User: The target is a PaaI family thioesterase from Paracoccaceae: MTLATPPVTPPAPTPDMRGFGDYVGTRTIAIRPNWGLVELDLDAWHLNGIPTVHGGVLLTLLDHACGAALTHGSDKALGRAAVTLSLNASFVRGVTGGKIFGIGTCVKRGRSIAFCDAQVEDETGRLIAKASGSFKMMK

The starting nanobody, numbered sequentially along its chain, is: EVQLVESGGGQVETGGSLRLSCQASGSFKNFYELAWFRQRPGKEREFVATIVRFDFSPTYGSSVKGRFTISRDNAKSTVYLQMNSLKPEDTAVYYCYALTRLKESWGQGTQVTVSS

In silico complex, binder last:
Amino acid sequence: MTLATPPVTPPAPTPDMRGFGDYVGTRTIAIRPNWGLVELDLDAWHLNGIPTVHGGVLLTLLDHACGAALTHGSDKALGRAAVTLSLNASFVRGVTGGKIFGIGTCVKRGRSIAFCDAQVEDETGRLIAKASGSFKMMK
Amino acid sequence: EVQLVESGGGQVETGGSLRLSCQASGSFKNFYELAWFRQRPGKEREFVATIVRFDFSPTYGSSVKGRFTISRDNAKSTVYLQMNSLKPEDTAVYYCYALTRLKESWGQGTQVTVSS
């Protein structure tokens, strides 16, 4: 398998652009109150040298899922509604291709700080990674 | 491919109740979301109620909260919408919706008509 070449120069982020998430290729599928579903189509350049999906790619998808879980009812775009304060992840299973899904749940939403859980599953529903984190809600 | 078939629609007077059912052709354990939507005459399809994977607290549209209840029976692969205190504004075609890892699925709809 030949790894795809990442873009030479990523576009500079603007208020309505996603930046790093778009560069990785993560996409929002559904946003509901306190819940979000996101996905990533794995490409060869998402893999590490073993190969299996890079932990940083999984963290990106987990972070996106948490952000999606916080977006419903906000007047801000997903990438602008919250800032990650902490994200603790366990990488449970390797995966080398296909589509993976991030599911985020907001377990507590305070005035300024929210807490989310997230996990990544493969196409058959097997657990790939999980995380919990805290987020600063932007006003 | 998941097939969804709604039933239980009909005509009812203002203040009355109806219970909609949605039979699915597969196990619910693979669903990310099970929901009801509706389309009122001349309006776009709108959200009514949902149950999502890993959060078992149902969510309701503001116009139905407190009057409608979504529930499910996993053994029968069936989702229900209990509709109480019905109003003429609730007249619509009601659609069952499911989201799986592969795709979303819609039922064909069941008509609910609430008369004055």
């Amino acid at each position: 398998m030949t790894l795809a070449t990442p873009p030479v120069t990523p576009p500079a982020p603007t208020p309505d652009m996603r930046g790093f998430g778009d560069y990785v290729g993560t996409r929002t599928i559904a946003i509901r109150p306190n819940w979000g579903l996101v996905e990533l189509d794995l490409d060869a350049w998402h893999l590490n040298g073993i190969p299996t999906v890079h932990g940083g790619v999984l963290l990106t998808l987990l972070d996106h899922a948490c952000g999606a879980a916080l977006t419903h009812g906000s007047d801000k775009a997903l990438g602008r509604a919250a800032v990650t304060l902490s994200l603790n992840a366990s990488f449970v299973r390797g995966v080398t291709g296909g589509k993976i899904f991030g599911i985020g749940t907001c377990v507590k939403r305070g005035r300024s700080i929210a807490f989310c859980d997230a996990q990544v599953e493969d196409e058959t529903g097997r657990l790939i990674a999980k995380a919990s984190g805290s987020f600063k809600m932007m006003k | 491919e998941v097939q969804l078939v709604e039933s239980g629609g009909g005509q009812v007077e203002t203040g009355g109740s109806l219970r909609l059912s949605c039979q699915a052709s597969g196990s619910f354990k693979n669903f990310y979301e099970l929901a009801w939507f509706r389309q009122r005459p001349g309006k776009e399809r709108e959200f009514v109620a949902t149950i999502v994977r890993f959060d078992f607290s149902p969510t309701y549209g503001s116009s139905v909260k407190g009057r409608f209840t979504i529930s499910r029976d996993n053994a029968k692969s069936t989702v229900y919408l209990q509709m109480n205190s019905l109003k003429p504004e609730d007249t619509a075609v009601y659609y069952c919706y499911a989201l799986t890892r592969l795709k979303e699925s819609w039922g064909q709809g069941t008509q609910v008509t609430v008369s004055s």

All structures and outcomes here are computed predictions rather than measurements.

What happens in the first trial, with binder mutations Phe31 to Leu, Tyr32 to Phe and Asp55 to Ile?

Advisor: Phe31 has no stable contact. Tyr32 lies against target Trp35, Leu37, Phe101 and Ile103 and hydrogen-bonds to Glu121, while Asp55 grazes target Pro33 and Asn34. Predicted affinity increases, making this the incumbent, the design that subsequent mutations build on. Phe32 keeps the packing without the hydrogen bond, and Ile55 meets target Asn34, Trp35 and Thr105. Replacing a charge with nonpolar packing may help, though no mutation is isolated.

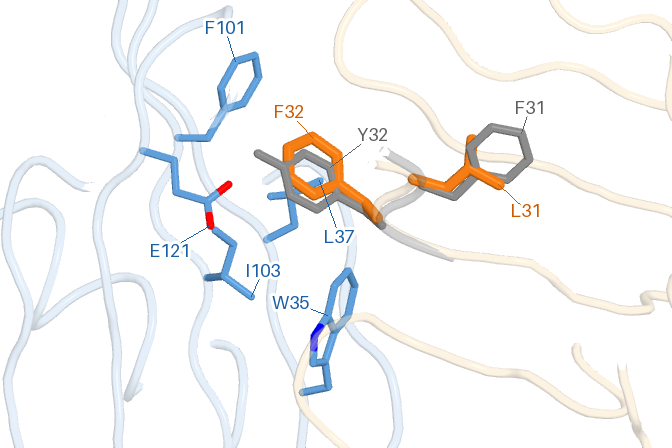
Tyr32 to Phe and Phe31 to Leu (old gray, new orange), with target Trp35, Phe101 and Glu121 (blue). Each close-up shows one of several predicted models, with close polar atoms joined by dashes; the text goes by what most predictions agree on, which may be fewer bonds.

User: What about Phe32 to Leu, Val52 to Thr, Arg53 to Val and Phe54 to Met?

Advisor: Phe32 covers the hydrophobic patch, Val52 touches target Trp35, and Phe54 meets target Ile103 and Gln119. Arg53 makes a backbone hydrogen bond to target Trp35 and a salt bridge with Glu121. This is expected to be a weaker binder. The pose shifts, Leu32 loses target Ile103 and the salt bridge disappears, apparently outweighing added packing by Val53 and Met54.

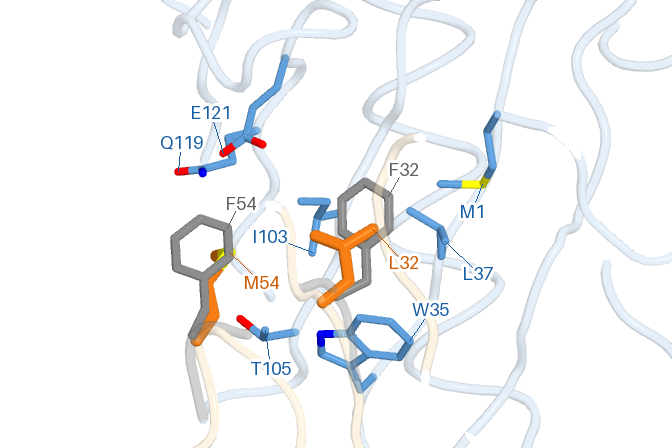
Phe32 to Leu and Phe54 to Met, with target Trp35, Ile103 and Gln119.

User: And Phe32 to Ile, Val52 to Leu, Thr59 to Ser and Arg101 to Leu?

Advisor: Phe32 and Val52 share target Trp35, and Thr59 touches target Pro33. Arg101 lies along target Phe101, Glu123 and Gly125 and pairs with Glu121. Predicted affinity decreases. Ile32 misses target Ile103, and Leu101 retains only target Phe101. Losing the ring and charge may cost more than Leu52 gains by reaching target Arg32.

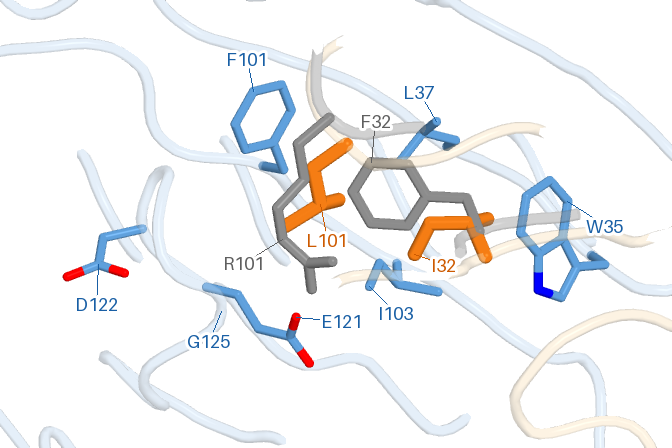
Arg101 to Leu and Phe32 to Ile, with target Phe101, Ile103 and Glu121.

User: How do Val52 to Ile, Arg53 to Ser and Thr59 to Asp fare?

Advisor: The old residues engage target Trp35, Glu121 and Pro33. Predicted affinity decreases sharply. No reliable binding geometry emerges, so contacts cannot explain why.

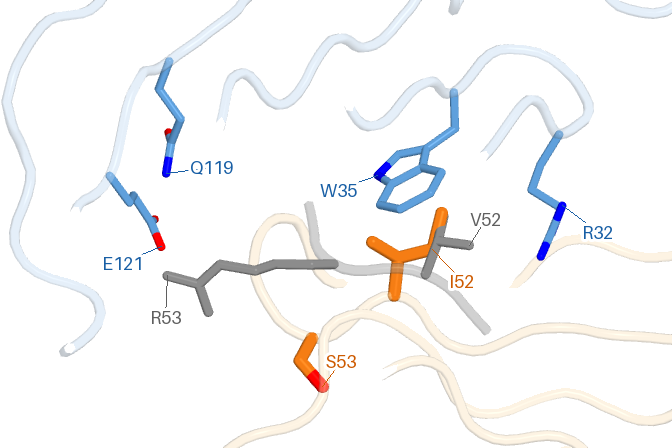
Arg53 to Ser and Val52 to Ile, with target Trp35 and Glu121.

User: What about Val52 to Gln, Arg53 to Asn and Ile55 to Gly?

Advisor: All three old residues contact target Trp35. The variant is expected to be a weaker binder. Gln52 stays there, but Asn53 and Gly55 disengage, and binder Phe32 loses that tryptophan. Removing the side chain at 55 plausibly loosens the surrounding packing.

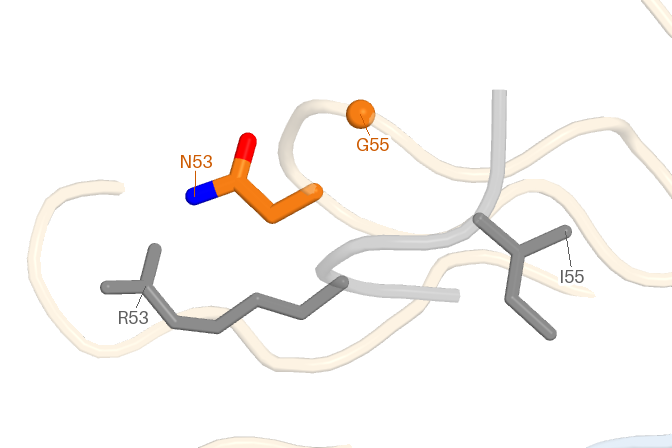
Ile55 to Gly and Arg53 to Asn, with the old binder overlaid on the new pose.

User: And Phe32 to Trp, Tyr97 to Arg and Arg101 to Lys?

Advisor: Phe32 occupies the hydrophobic patch, Tyr97 brushes target Arg32, and Arg101 pairs with target Glu121. A much weaker binder is expected. Trp32 keeps the same partners in a shifted pose, but Lys101 lacks the salt bridge, Arg97 has no stable contact, and binder Leu99 leaves target Leu37. The larger ring may displace its neighbors.

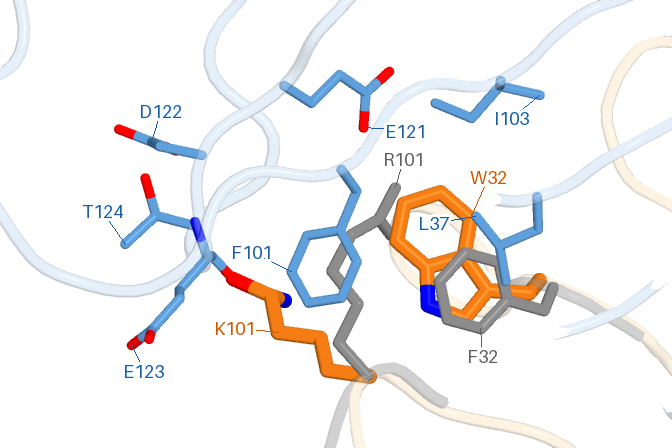
Arg101 to Lys and Phe32 to Trp, overlaid in the new pose, with target Phe101 and Glu121.

User: What follows from Arg53 to His, Ile55 to Leu and Arg101 to Tyr?

Advisor: Both arginines pair with target Glu121, and Ile55 touches target Asn34, Trp35 and Thr105. Predicted affinity decreases greatly, and the binder cannot be placed with confidence. Removing both positive partners of the glutamate is a possible cause.

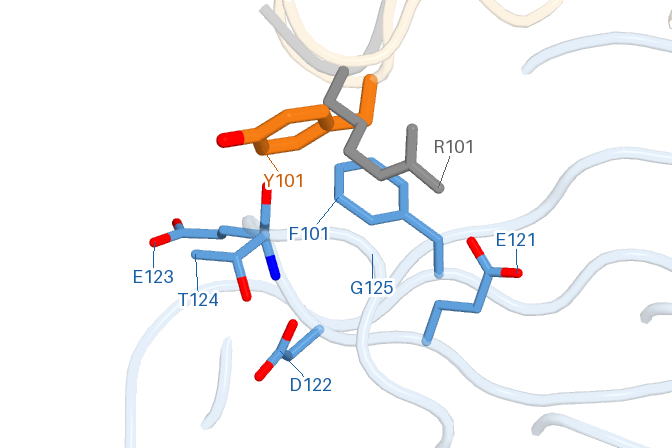
Arg101 to Tyr, overlaid on the earlier pose, with target Phe101 and Glu121.

User: What about Arg53 to Lys, Phe56 to Gly and Leu99 to Ile?

Advisor: Arg53 engages target Trp35 and Glu121, Phe56 has no lasting partner, and Leu99 touches target Leu37. This is expected to be a stronger binder and becomes the incumbent. Lys53 preserves both interactions, Ile99 adds target Ile29, and Gly56 remains free. Extra packing or a more accommodating loop could be responsible.

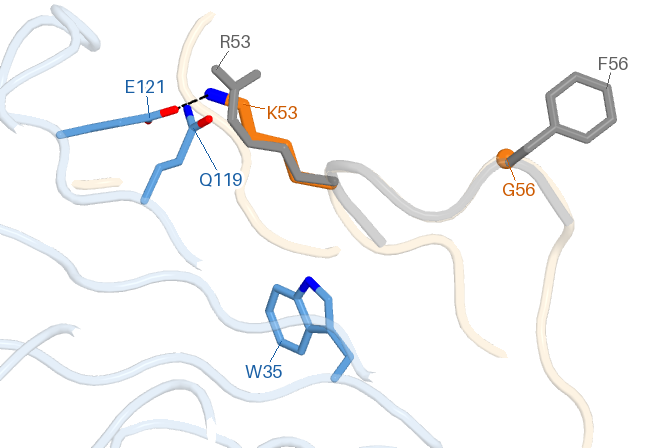
Arg53 to Lys and Phe56 to Gly, with target Trp35, Gln119 and Glu121.

User: And Val52 to Pro, Lys53 to Ala and Ile99 to Leu?

Advisor: Val52 touches target Trp35, Lys53 engages target Trp35 and Glu121, and Ile99 meets target Ile29 and Leu37. Predicted affinity decreases steeply. Pro52 keeps its partner as the pose moves, but Ala53 disengages, Leu99 only skims the surface, and binder Phe32 loses target Trp35. These scattered losses probably add up.

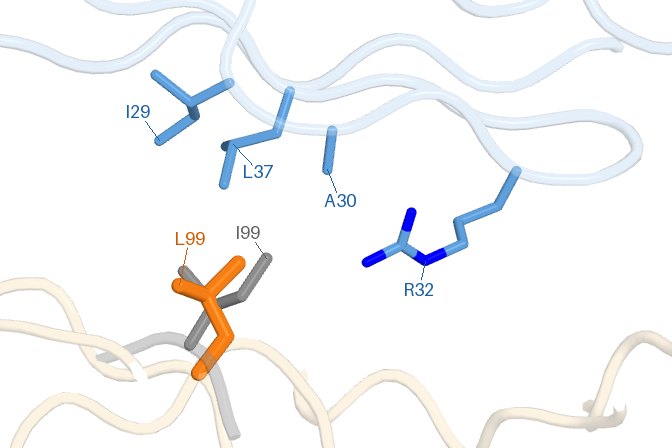
Ile99 to Leu, with target Ile29, Ala30 and Leu37.

User: How do Phe28 to Leu, Val52 to Pro, Phe54 to Ile and Ile99 to Leu fare?

Advisor: Phe28 has no stable contact, Phe54 meets target Ile103 and Gln119, and Val52 and Ile99 touch target Trp35, Ile29 and Leu37. Predicted affinity increases, giving a new incumbent. The pose shifts: Pro52 stays on target Trp35, Ile54 meets target Ile103 and Glu121, and framework Phe47 gains target Arg32 and Pro33. Lys53 loses both its interactions, so better packing may compensate. Pro52 and Leu99 also appear in the previous trial, suggesting that context matters.

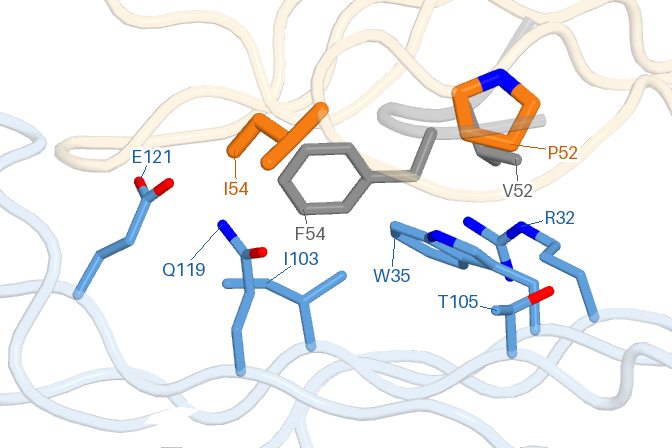
Phe54 to Ile and Val52 to Pro, with target Trp35, Ile103 and Glu121.

User: What about Pro52 to Glu, Ile54 to Val and Gly56 to Asp?

Advisor: Pro52 rests on target Trp35, Ile54 on target Ile103 and Glu121, and Gly56 grazes target Trp35 and Thr105. This is expected to be a far weaker binder. The pose changes, restoring binder Lys53's interactions but breaking Ile55's backbone hydrogen bond to target Trp35. Added acids may suit this largely nonpolar surface poorly.

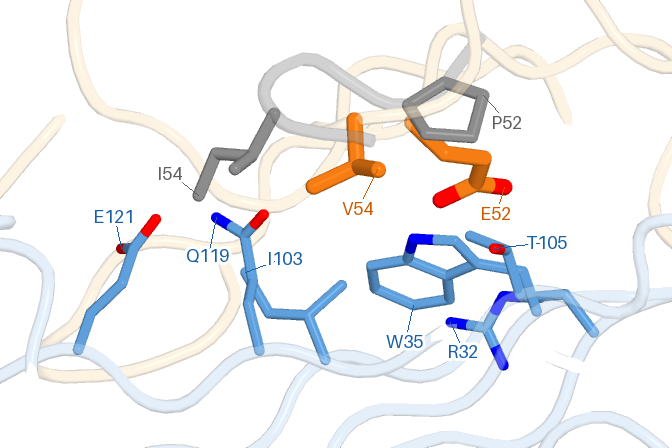
Ile54 to Val and Pro52 to Glu, with target Trp35 and Ile103.

User: And Thr50 to Val, Ile54 to Leu and Thr59 to Ser?

Advisor: Thr50 touches target Arg32, Ile54 meets target Ile103, and Thr59 hydrogen-bonds to the backbone of target Pro33. Predicted affinity decreases sharply. Without a dependable pose, the cost of these conservative mutations remains unexplained.

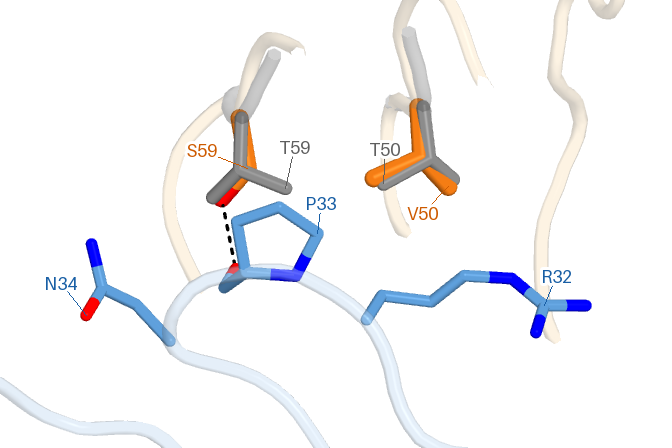
Thr59 to Ser and Thr50 to Val, with target Arg32, Pro33 and Asn34.

User: What happens with Phe32 to Asp, Gly56 to Asp and Tyr97 to Arg?

Advisor: Phe32 covers the hydrophobic patch, while Gly56 and Tyr97 make only glancing contacts. A much weaker binder is expected, with no trustworthy placement. Burying aspartate among nonpolar side chains would probably be costly.

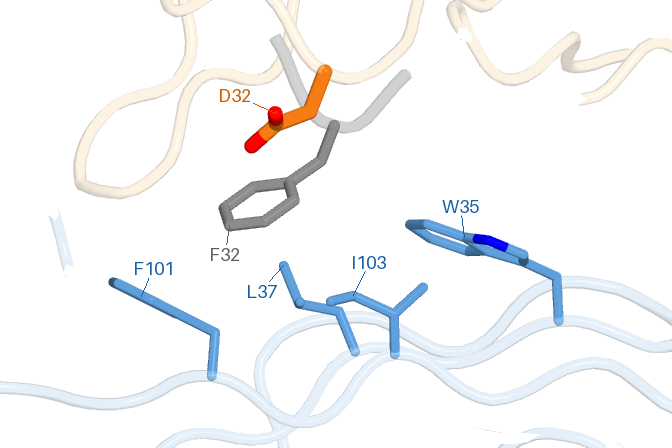
Phe32 to Asp, overlaid on the earlier pose, with target Trp35, Leu37, Phe101 and Ile103.

User: What about Thr50 to Asp, Ile54 to Tyr and Ile55 to Tyr?

Advisor: Thr50 touches target Arg32, and Ile54 target Ile103 and Glu121. Besides its backbone bond, Ile55 now nestles against target Ile103, Thr105, Ala118 and Gln119. Predicted affinity decreases. The replacements hydrogen-bond to target Trp35, Glu121 and Asn34 respectively, but Tyr55 leaves most of isoleucine's site, and binder Phe32 loses target Trp35. New polar bonds apparently cannot repay the lost fit.

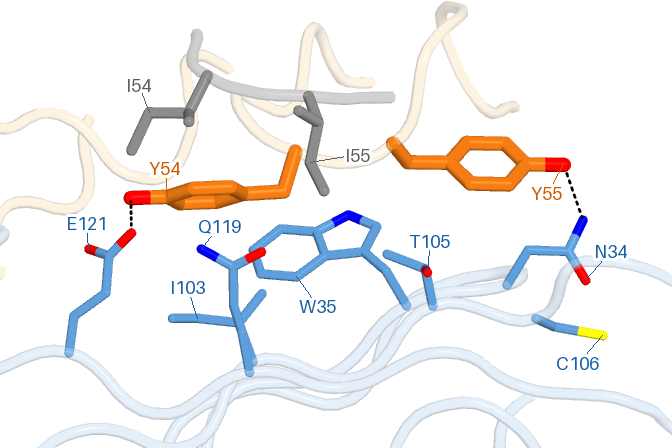
Ile55 to Tyr and Ile54 to Tyr, overlaid in the new pose, with target Asn34, Trp35 and Glu121.

User: And Pro52 to Gln, Ile54 to Val, Ile55 to Gly and Leu102 to Arg?

Advisor: Pro52 touches target Trp35, both isoleucines meet target Ile103, and Leu102 has no regular partner. This is expected to be a weaker binder. Val54 takes over the backbone bond to target Trp35, but Gly55 hardly reaches the surface, so missing packing is a likely cause.

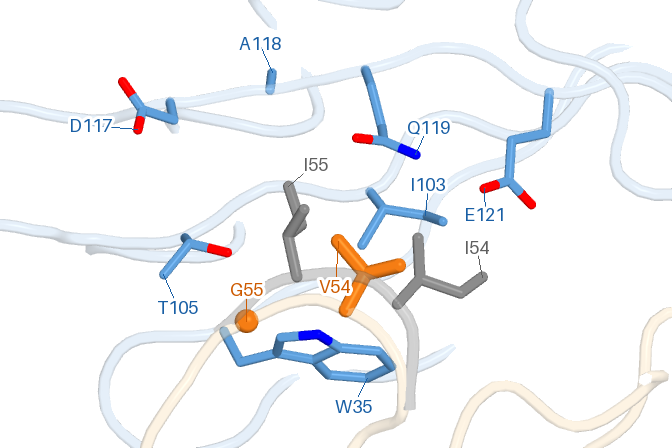
Ile55 to Gly and Ile54 to Val, with target Trp35, Ile103 and Thr105.

User: How do Phe32 to Leu, Thr50 to His, Ile54 to Trp and Thr59 to Val fare?

Advisor: Phe32 and Ile54 share target Ile103, while the threonines contact target Arg32 and Pro33. Predicted affinity decreases greatly. No convincing pose is found, leaving crowding or the loss of Thr59's hydroxyl as conjectures.

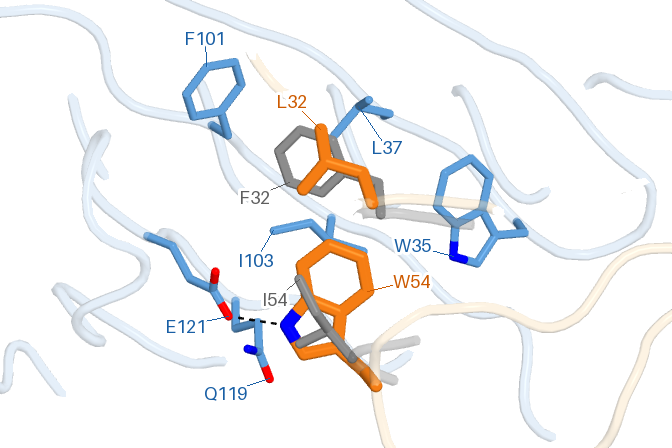
Ile54 to Trp and Phe32 to Leu, with target Trp35, Ile103 and Glu121.

User: What about Glu33 to Met, Ile55 to Trp and Thr59 to Trp?

Advisor: Glu33 forms a salt bridge with target Arg32, Ile55 sits against target Ile103 and Thr105, and Thr59 bonds to target Pro33. A far weaker binder is expected. Its placement is uncertain, but the lost charge and two bulky rings could each interfere.

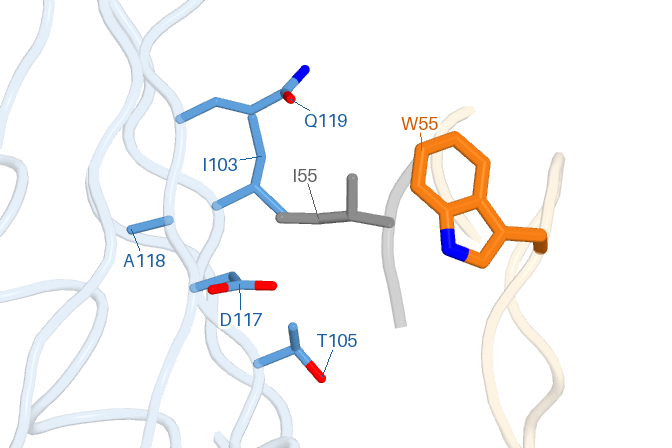
Ile55 to Trp, overlaid on the earlier pose, with target Ile103, Thr105 and Gln119.

User: And Pro52 to Phe, Ile55 to Gly and Gly56 to Asp?

Advisor: All three old residues border target Trp35, with Ile55 reaching across to target Ala118 and Gln119. Predicted affinity decreases steeply. Phe52 adds target Arg32, but Gly55 and Asp56 make no stable contact, and binder Ile54 loses target Glu121. Emptying Ile55's site again seems costly.

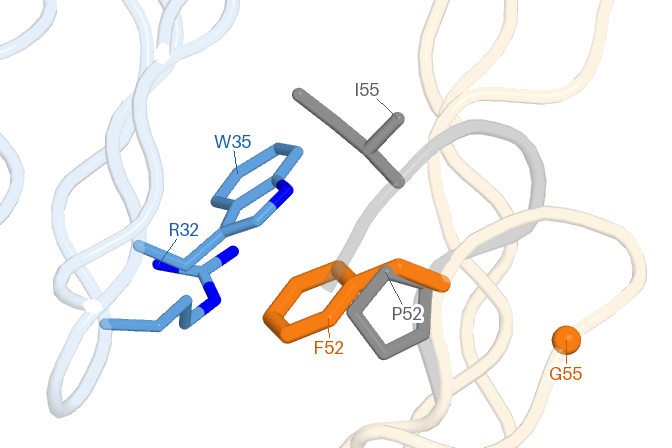
Ile55 to Gly and Pro52 to Phe, overlaid in the new pose, with target Arg32 and Trp35.

User: Which design comes out best, and what does this target want?

Advisor: The incumbent from the tenth trial is expected to be a much stronger binder than the start: EVQLVESGGGQVETGGSLRLSCQASGSLKNLFELAWFRQRPGKEREFVATIPKIIGSPTYGSSVKGRFTISRDNAKSTVYLQMNSLKPEDTAVYYCYALTRLKESWGQGTQVTVSS

It carries Phe28 to Leu, Phe31 to Leu, Tyr32 to Phe, Val52 to Pro, Arg53 to Lys, Phe54 to Ile, Asp55 to Ile and Phe56 to Gly.

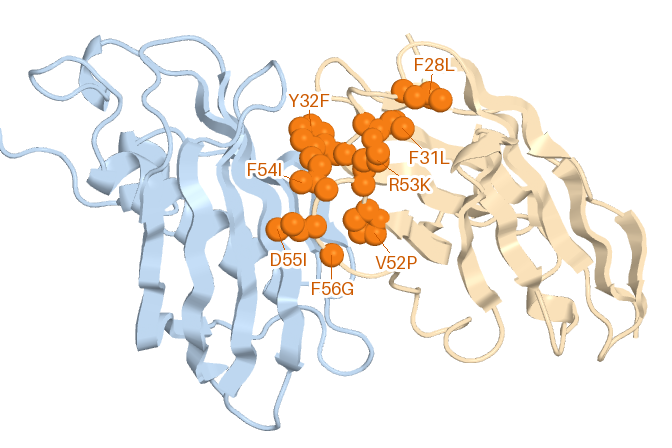
The final complex, with the target pale blue, the binder pale orange and mutated side chains as orange spheres.

The predictions favor nonpolar coverage of the target's strands. Binder Phe32 supplies a ring for target Trp35, Leu37, Phe101 and Ile103, supported by Pro52 and Leu99. Ile54 and Ile55 place branched side chains around target Ile103, with Ile55's backbone bonding to target Trp35.

Around that core, they favor an acid at binder position 33 for target Arg32, arginine at 101 for target Glu121, and threonine at 59 for target Pro33's backbone. Binder Phe47 and Thr50 also rest against target Arg32.

Designs fare worse with aliphatic residues, aspartate or tryptophan at binder position 32, glycine or large rings at 55, aspartate at 56, or replacements for Arg101. Because the mutations come in groups, each preference is an inference.